A tryptophan sits on one helix of the target site, followed closely by a glutamate and a pair of aspartates, so that a broad aromatic ring lies beside a strip of negative charge. The target is a HAT C-terminal dimerisation domain-containing protein from Burkholderiaceae, possibly just one domain of it, and the binder is a helical minibinder of 66 residues. All structures here are predicted, and the verdicts on binding are computed from those models, not measured.

Target sequence: MSPEEEFANSFYYFVKALKILAADADSQCDLMGNYNVAWELKDDVSAGLCMLTLPSGELTKQQQDGIVGIVTALDEIPDSVLEGGTTAAVNKRAMHHPCWIPLRTRAAELLTLLSSATSRNEAFFSSMAHSYQTKLNKENLPPDRR

Starting binder: SPEEVIEEFKKKFEEIKDSGDADSLQELREFIRNKLPPELYKKFRESDLGIKFRSIYNRVRDAKRQ

The tryptophan is Trp39, and the acidic strip is Glu40, Asp43 and Asp44. The target also offers Tyr13 and Lys16 on another helix, and Tyr35 in a loop. The binder meets these with its second, third and fourth helices. Each step makes one change to the parent sequence, meaning the best design so far, and is judged against it.

## Step 1: D62E

Asp62, on the binder's fourth helix, rests against the target's Tyr13 and forms a salt bridge with its Lys16. The D62E variant's predicted affinity sinks below that of the parent sequence. The model cannot place this variant with confidence, so there are no new contacts to read. Glutamate keeps the charge and adds a methylene, which suggests that reach matters here.

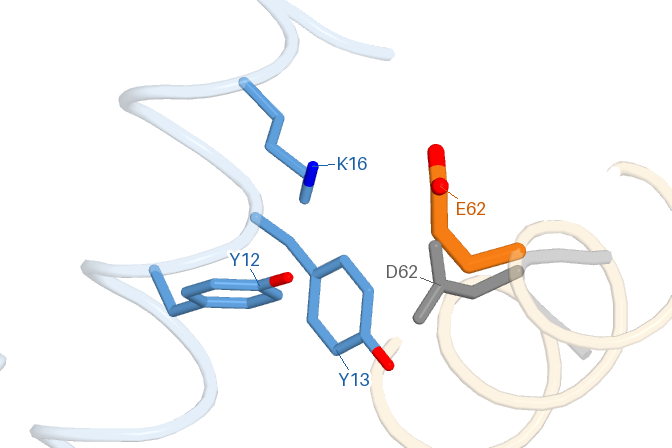
D62E beside the target's Tyr12, Tyr13 and Lys16, with the old side chain gray, the new one orange and target residues blue. Each close-up shows one of several predicted models, with close polar atoms joined by dashes; only those that persist from model to model count as bonds in the text.

## Step 2: N58A

One turn earlier on that helix, Asn58 also leans on the target's Tyr13. N58A is predicted to weaken binding, and no reliable arrangement of the complex emerges. Alanine suits a helix well, but it is probably too short to cover the ring as the asparagine amide does.

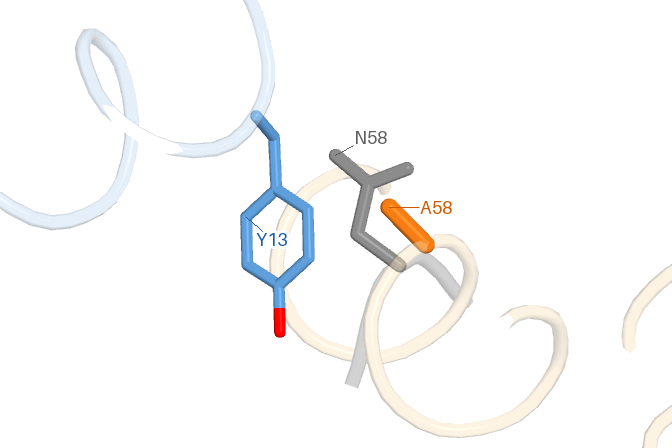
N58A with the target's Tyr13.

## Step 3: R45M

Arg45, on the binder's third helix, forms a salt bridge with the target's Asp43. With R45M included, the binder is expected to underperform the parent sequence, and its position on the target becomes uncertain. Methionine retains much of arginine's length and flexibility but has no charge to offer a carboxylate, which is the likely cost.

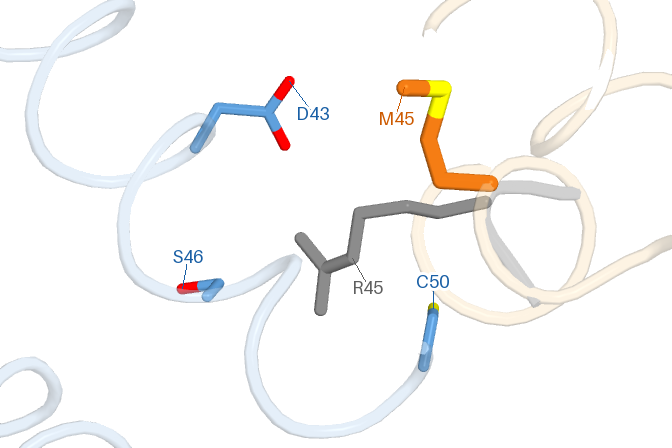
R45M laid onto the parent's pose, near the target's Asp43, Ser46 and Cys50.

## Step 4: R45Y

R45Y replaces the same partner of the target's Asp43 with an aromatic residue. Set against the parent sequence, the prediction comes out worse, again without a trustworthy pose. Tyrosine can donate a hydrogen bond, but it is neutral and much stiffer. Taken with methionine, it suggests that bulk cannot stand in for positive charge at this position.

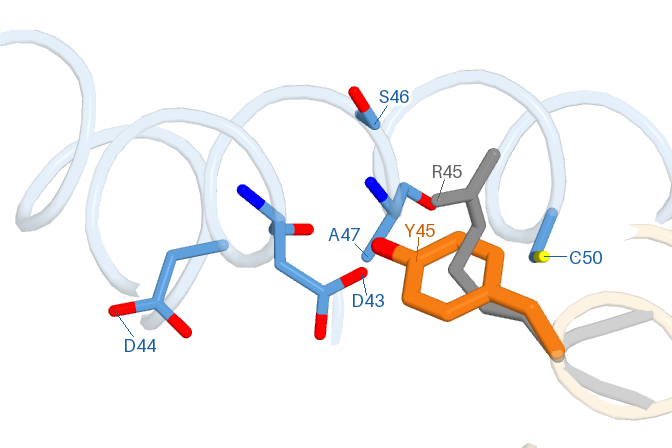
R45Y laid onto the parent's pose, near the target's Asp43, Asp44, Ser46, Ala47 and Cys50.

## Step 5: Q26V

Gln26, on the binder's second helix, lies against the target's Tyr35 and hydrogen bonds to its Glu40. The Q26V variant is predicted to bind less tightly than the parent sequence, and the model finds no convincing placement for it. Valine is short, branched and nonpolar, so it presumably gives up the hydrogen bond without making good the loss against the ring.

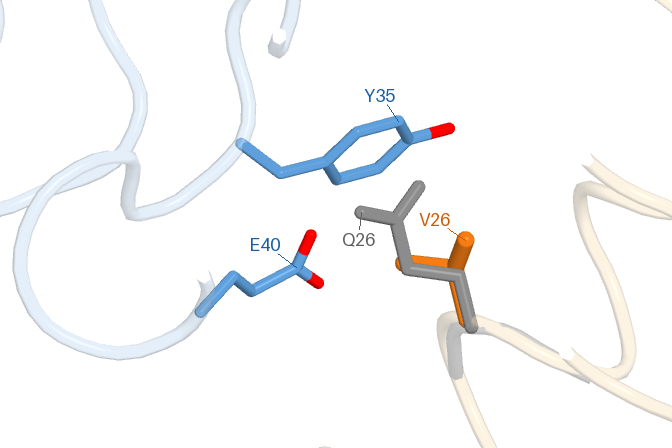
Q26V laid onto the parent's pose, with the target's Tyr35 and Glu40.

## Step 6: R54L

Arg54 extends from the binder's fourth helix across the target's Asp43 and Ala47, forming salt bridges with Asp43 and Asp44. As I read the models, R54L is a loss for binding. The complex is too uncertain to show what leucine touches. It could in principle cover the alanine, but a hydrocarbon is a poor neighbour for the aspartates.

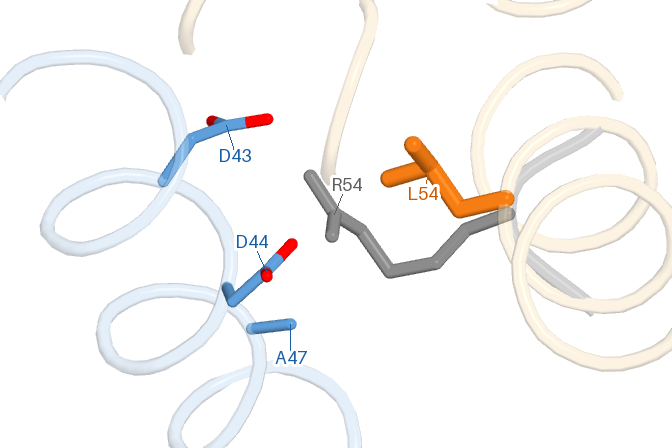
R54L laid onto the parent's pose, with the target's Asp43, Asp44 and Ala47.

## Step 7: R54S

R54S puts a small polar residue in place of that arginine, which spans the target's Asp43, Asp44 and Ala47. The variant's computed affinity falls below the parent's, with no dependable pose. Unwanted hydrophobicity therefore cannot be the whole story at this position, since serine avoids it. What serine and leucine both lack is arginine's reach and charge.

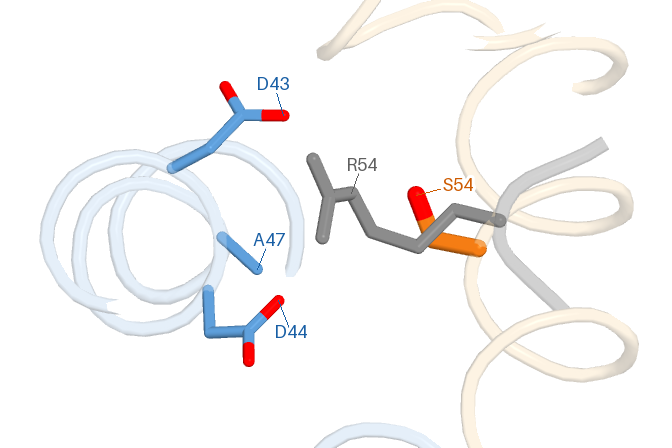
R54S with the target's Asp43, Asp44 and Ala47.

## Step 8: R54I

R54I tries a branched hydrophobic residue where Arg54 meets the same aspartates and alanine on the target. This change is also predicted to weaken binding and leaves the docking unresolved. All three replacements are shorter and neutral, so I infer that a long cationic side chain is preferred, though I cannot separate length from charge.

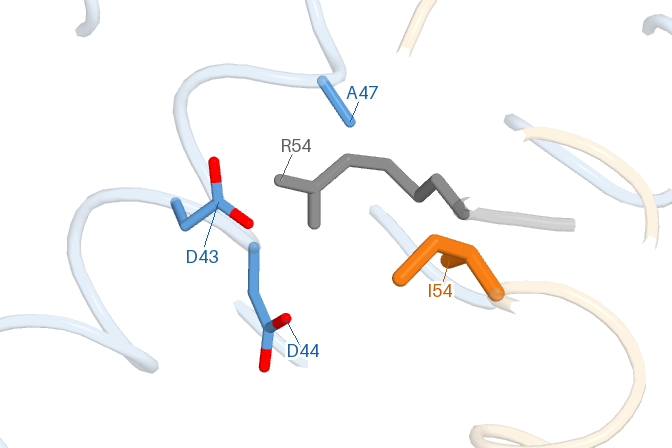
R54I with the target's Asp43, Asp44 and Ala47.

## Step 9: R33L

Arg33, on the binder's second helix, lies against the target's Trp39 and hydrogen bonds to the backbone of its Leu82. As long as it carries R33L, the binder is expected to trail the parent sequence. No well-defined complex is obtained. Leucine might seem a natural partner for tryptophan, but arginine can lie along a ring and still donate a hydrogen bond beyond it, and that combination is probably what is missed.

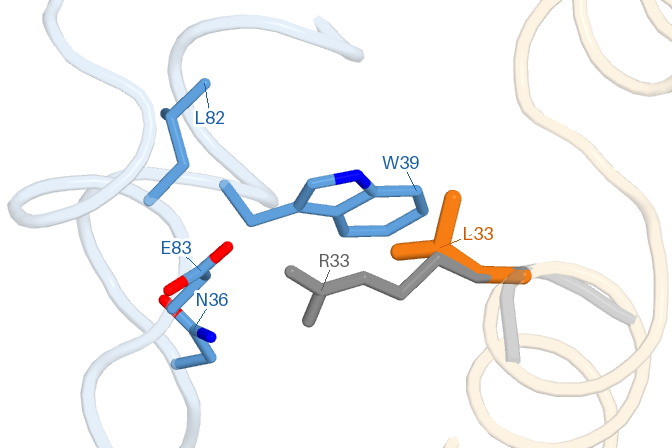
R33L laid onto the parent's pose, near the target's Asn36, Trp39, Leu82 and Glu83.

## Step 10: E46D

Glu46, on the binder's third helix, only grazes the target's Cys50. Compared with the parent sequence, E46D is predicted to bind better, and it is carried forward.

Asp46 makes similarly faint contact with Cys50, while the binder's Ile51 now settles against that cysteine. Meanwhile, the binder's Arg54 loses its salt bridges to Asp43 and Asp44, and its Arg61 loses the one to Glu40. The shorter side chain may let the binder seat a little differently, but the contacts do not really explain the gain. They also warn against crediting Arg54's value to those particular salt bridges alone.

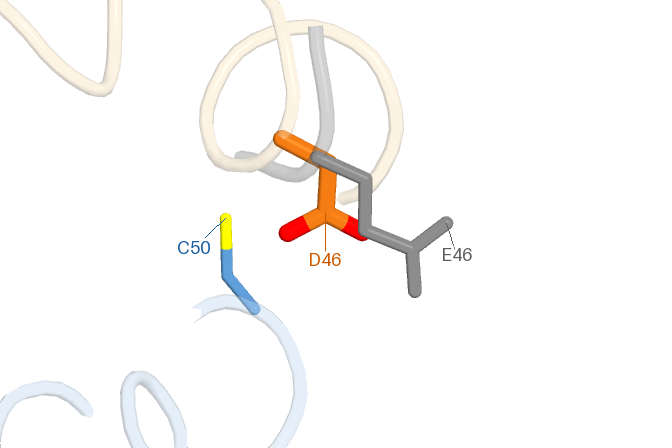
E46D with the target's Cys50.

## Step 11: Q26R

On the new parent, Q26R changes the glutamine that touches the target's Tyr35 and hydrogen bonds to its Glu40. The variant is predicted to bind far less tightly than the parent sequence, and cannot be docked with any assurance. An arginine near a glutamate looks attractive, but it is larger and might crowd the binder's own Arg29, which already pairs with Glu40. Considering valine as well, the position seems to favor glutamine's size and neutral amide.

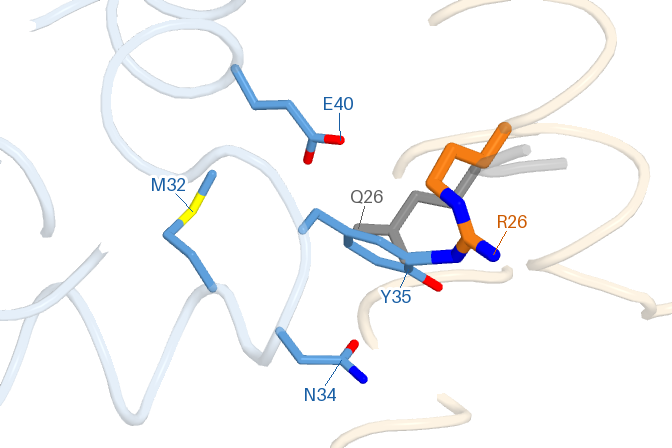
Q26R with the target's Met32, Asn34, Tyr35 and Glu40.

## Step 12: S55L

Ser55, on the binder's fourth helix, has no consistent contact with the target. The way I read the prediction, S55L is a large gain for binding, and it joins E46D in the parent sequence.

Leu55 reaches the target's Asn9, and the binder's Arg45 now also lies against the target's Ser46 and Ala47. Leucine probably fills space that serine leaves empty, and its greater helix propensity may steady the fourth helix. Because serine had no regular partner, the change gains surface without sacrificing an existing contact.

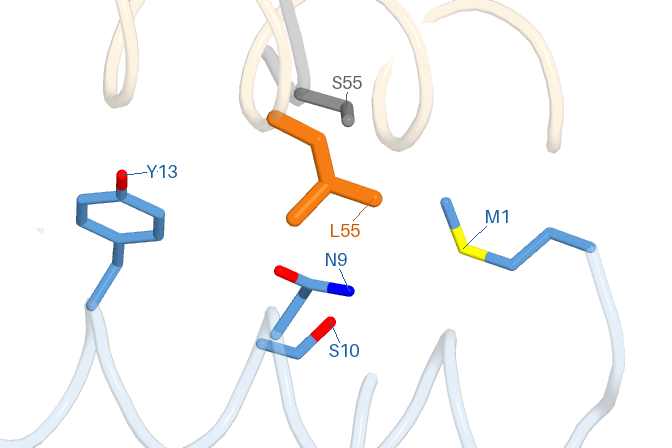
S55L with the target's Met1, Asn9, Ser10 and Tyr13.

## Step 13: D62E

D62E returns, now in a binder carrying Asp46 and Leu55. Here Asp62 lies against the target's Tyr13 and Lys16 and forms a salt bridge with the lysine. The variant's predicted affinity drops far below the parent's.

This time the contacts can be read. Glu62 keeps the salt bridge, and both touches and hydrogen bonds to the target's Tyr12 and Tyr13. The binder's Arg61 regains its bridge to Glu40. However, its Gln26 loses the hydrogen bond to Glu40, and its Arg45 comes away from Ser46 and Ala47. The longer side chain seems to gain locally while shifting the rest of the binder, which would fit its poorer showing in both backgrounds.

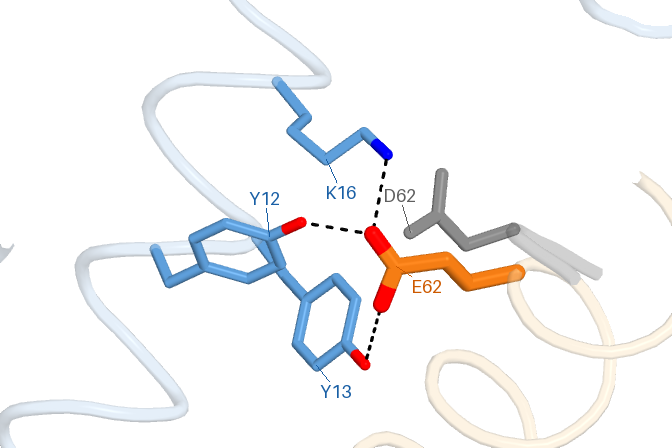
D62E with the target's Tyr12, Tyr13 and Lys16.

## Step 14: N34D

Asn34, on the binder's second helix, does not regularly touch the target. N34D is predicted to weaken binding.

Asp34 finds no partner either. The binder's Arg61 picks up a salt bridge to Glu40, but its Arg33 loses the hydrogen bond to the Leu82 backbone, Arg45 leaves Ala47, and Asp62 no longer lies against Lys16. The effect looks indirect. The added negative charge may distract the neighbouring Arg33, or simply be unwelcome near an acidic surface.

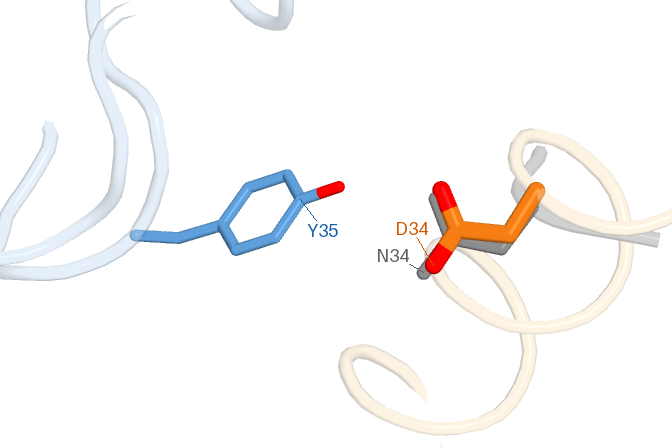
N34D with the target's Tyr35.

## Step 15: Y41R

Tyr41, on the binder's third helix, sits against the target's Trp39 and Asp43 and hydrogen bonds to the aspartate. With Y41R in place, the binder is expected to fall far short of the parent sequence, and the model settles on no credible pose. Arginine could pair with Asp43, but the binder's Arg29 and Arg45 already do. A rigid ring with a hydroxyl at its tip probably serves the tryptophan and aspartate together better than another flexible cation can.

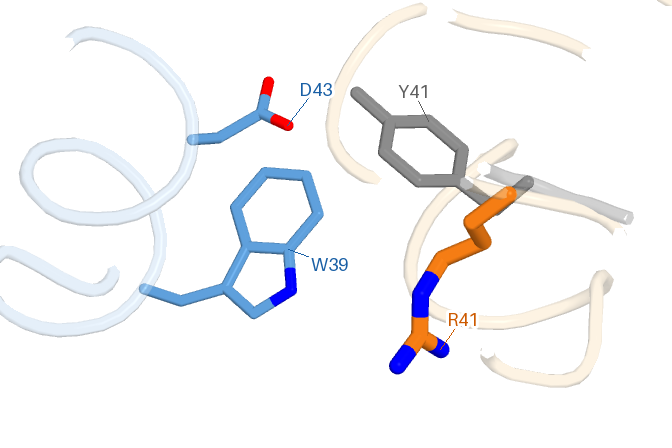
Y41R with the target's Trp39 and Asp43.

## Step 16: D23H

Asp23, on the binder's second helix, hydrogen bonds to the target's Tyr35 in the starting design, but has no persistent target contact in the current parent. Against that parent, D23H comes out far worse in the prediction, with the binder's placement in doubt. The contacts offer no explanation. Aspartate often stabilises the start of a helix, and histidine may do that less well or crowd the nearby target loop, but both are guesses.

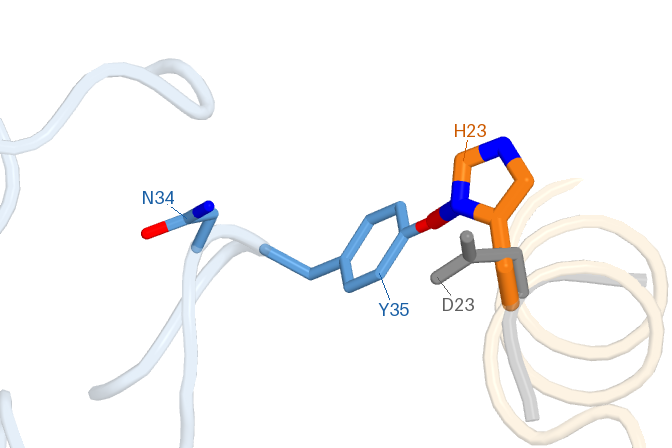
D23H with the target's Asn34 and Tyr35.

## Step 17: R65G

Arg65, near the end of the binder's fourth helix, hydrogen bonds to the backbone of the target's Leu31. The R65G variant is predicted to bind much less tightly than the parent sequence.

Gly65 makes no lasting contact. The binder's Gln66 gains a backbone hydrogen bond to the target's Lys16, while its Arg45 loses touch with Ala47 and its Asp62 stops lying against Lys16. Glycine removes a tether and tends to fray helices, so this end of the interface probably loosens.

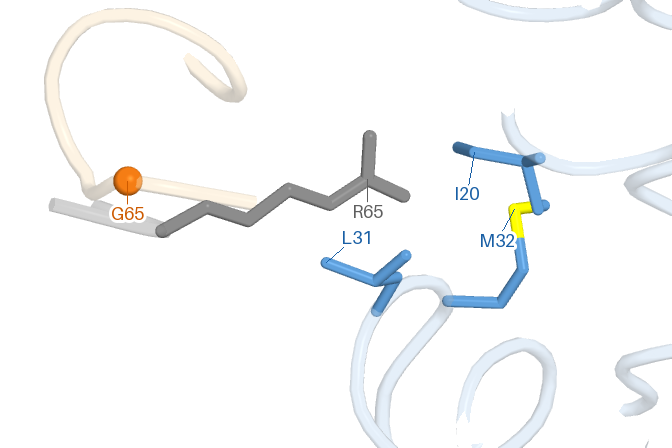
R65G with the target's Ile20, Leu31 and Met32.

## Step 18: L55I

L55I exchanges the binder's leucine, which rests on the target's Asn9, for its isomer. To my eye, the predicted binding is essentially unchanged, and the parent sequence keeps leucine.

Ile55 touches the target's Met1 instead, and the binder's Asp62 no longer lies against Lys16, although their salt bridge remains. The position appears to reward hydrophobic bulk without insisting on one shape or partner.

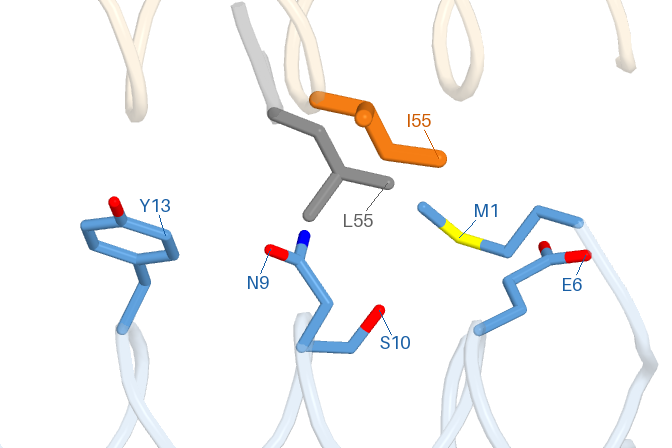
L55I with the target's Met1, Glu6, Asn9, Ser10 and Tyr13.

## What the target wants

The best design carries E46D and S55L. It has a confidently modelled interface and is predicted to bind far better than the starting design.

Final binder: SPEEVIEEFKKKFEEIKDSGDADSLQELREFIRNKLPPELYKKFRDSDLGIKFRLIYNRVRDAKRQ

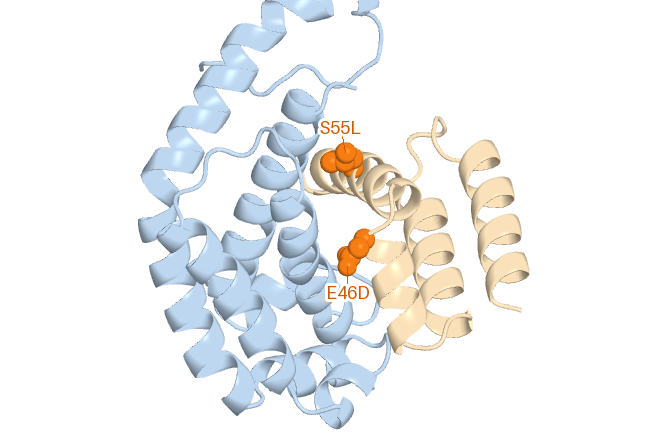
The whole final complex, with the target pale blue, the binder pale orange and the side chains changed from the start shown as orange spheres.

The predictions favor long, positive side chains facing the target's acidic strip. The binder's Arg45 pairs with Asp43, and Arg54 is preferred to every neutral replacement tried, although its final contact is with Ala47. The binder's Arg29 bridges to Glu40, Asp43 and Asp44, Arg61 bridges to Asp44, and Tyr57 hydrogen bonds to Glu40, but none of these positions is varied here.

Against the target's aromatic rings, the models favor residues that combine surface with polarity: Tyr41 and Arg33 at Trp39, Gln26 at Tyr35, and Asn58 and the short Asp62 at Tyr13, with Asp62 also pairing with Lys16. Arg65 ties the end of the fourth helix to the target's backbone. The predicted gains come at the margins of these contacts, from aspartate at binder position 46 and, above all, a bulky hydrophobic residue at 55, where leucine and isoleucine do about equally well.

The predictions argue against trading the contacting arginines for neutral residues, shrinking 26 or 58, lengthening 62, or adding arginine at 26 or 41 merely because an acid is near. They also favor leaving Asp23 and Asn34 in place, even though neither steadily touches the target in the final model.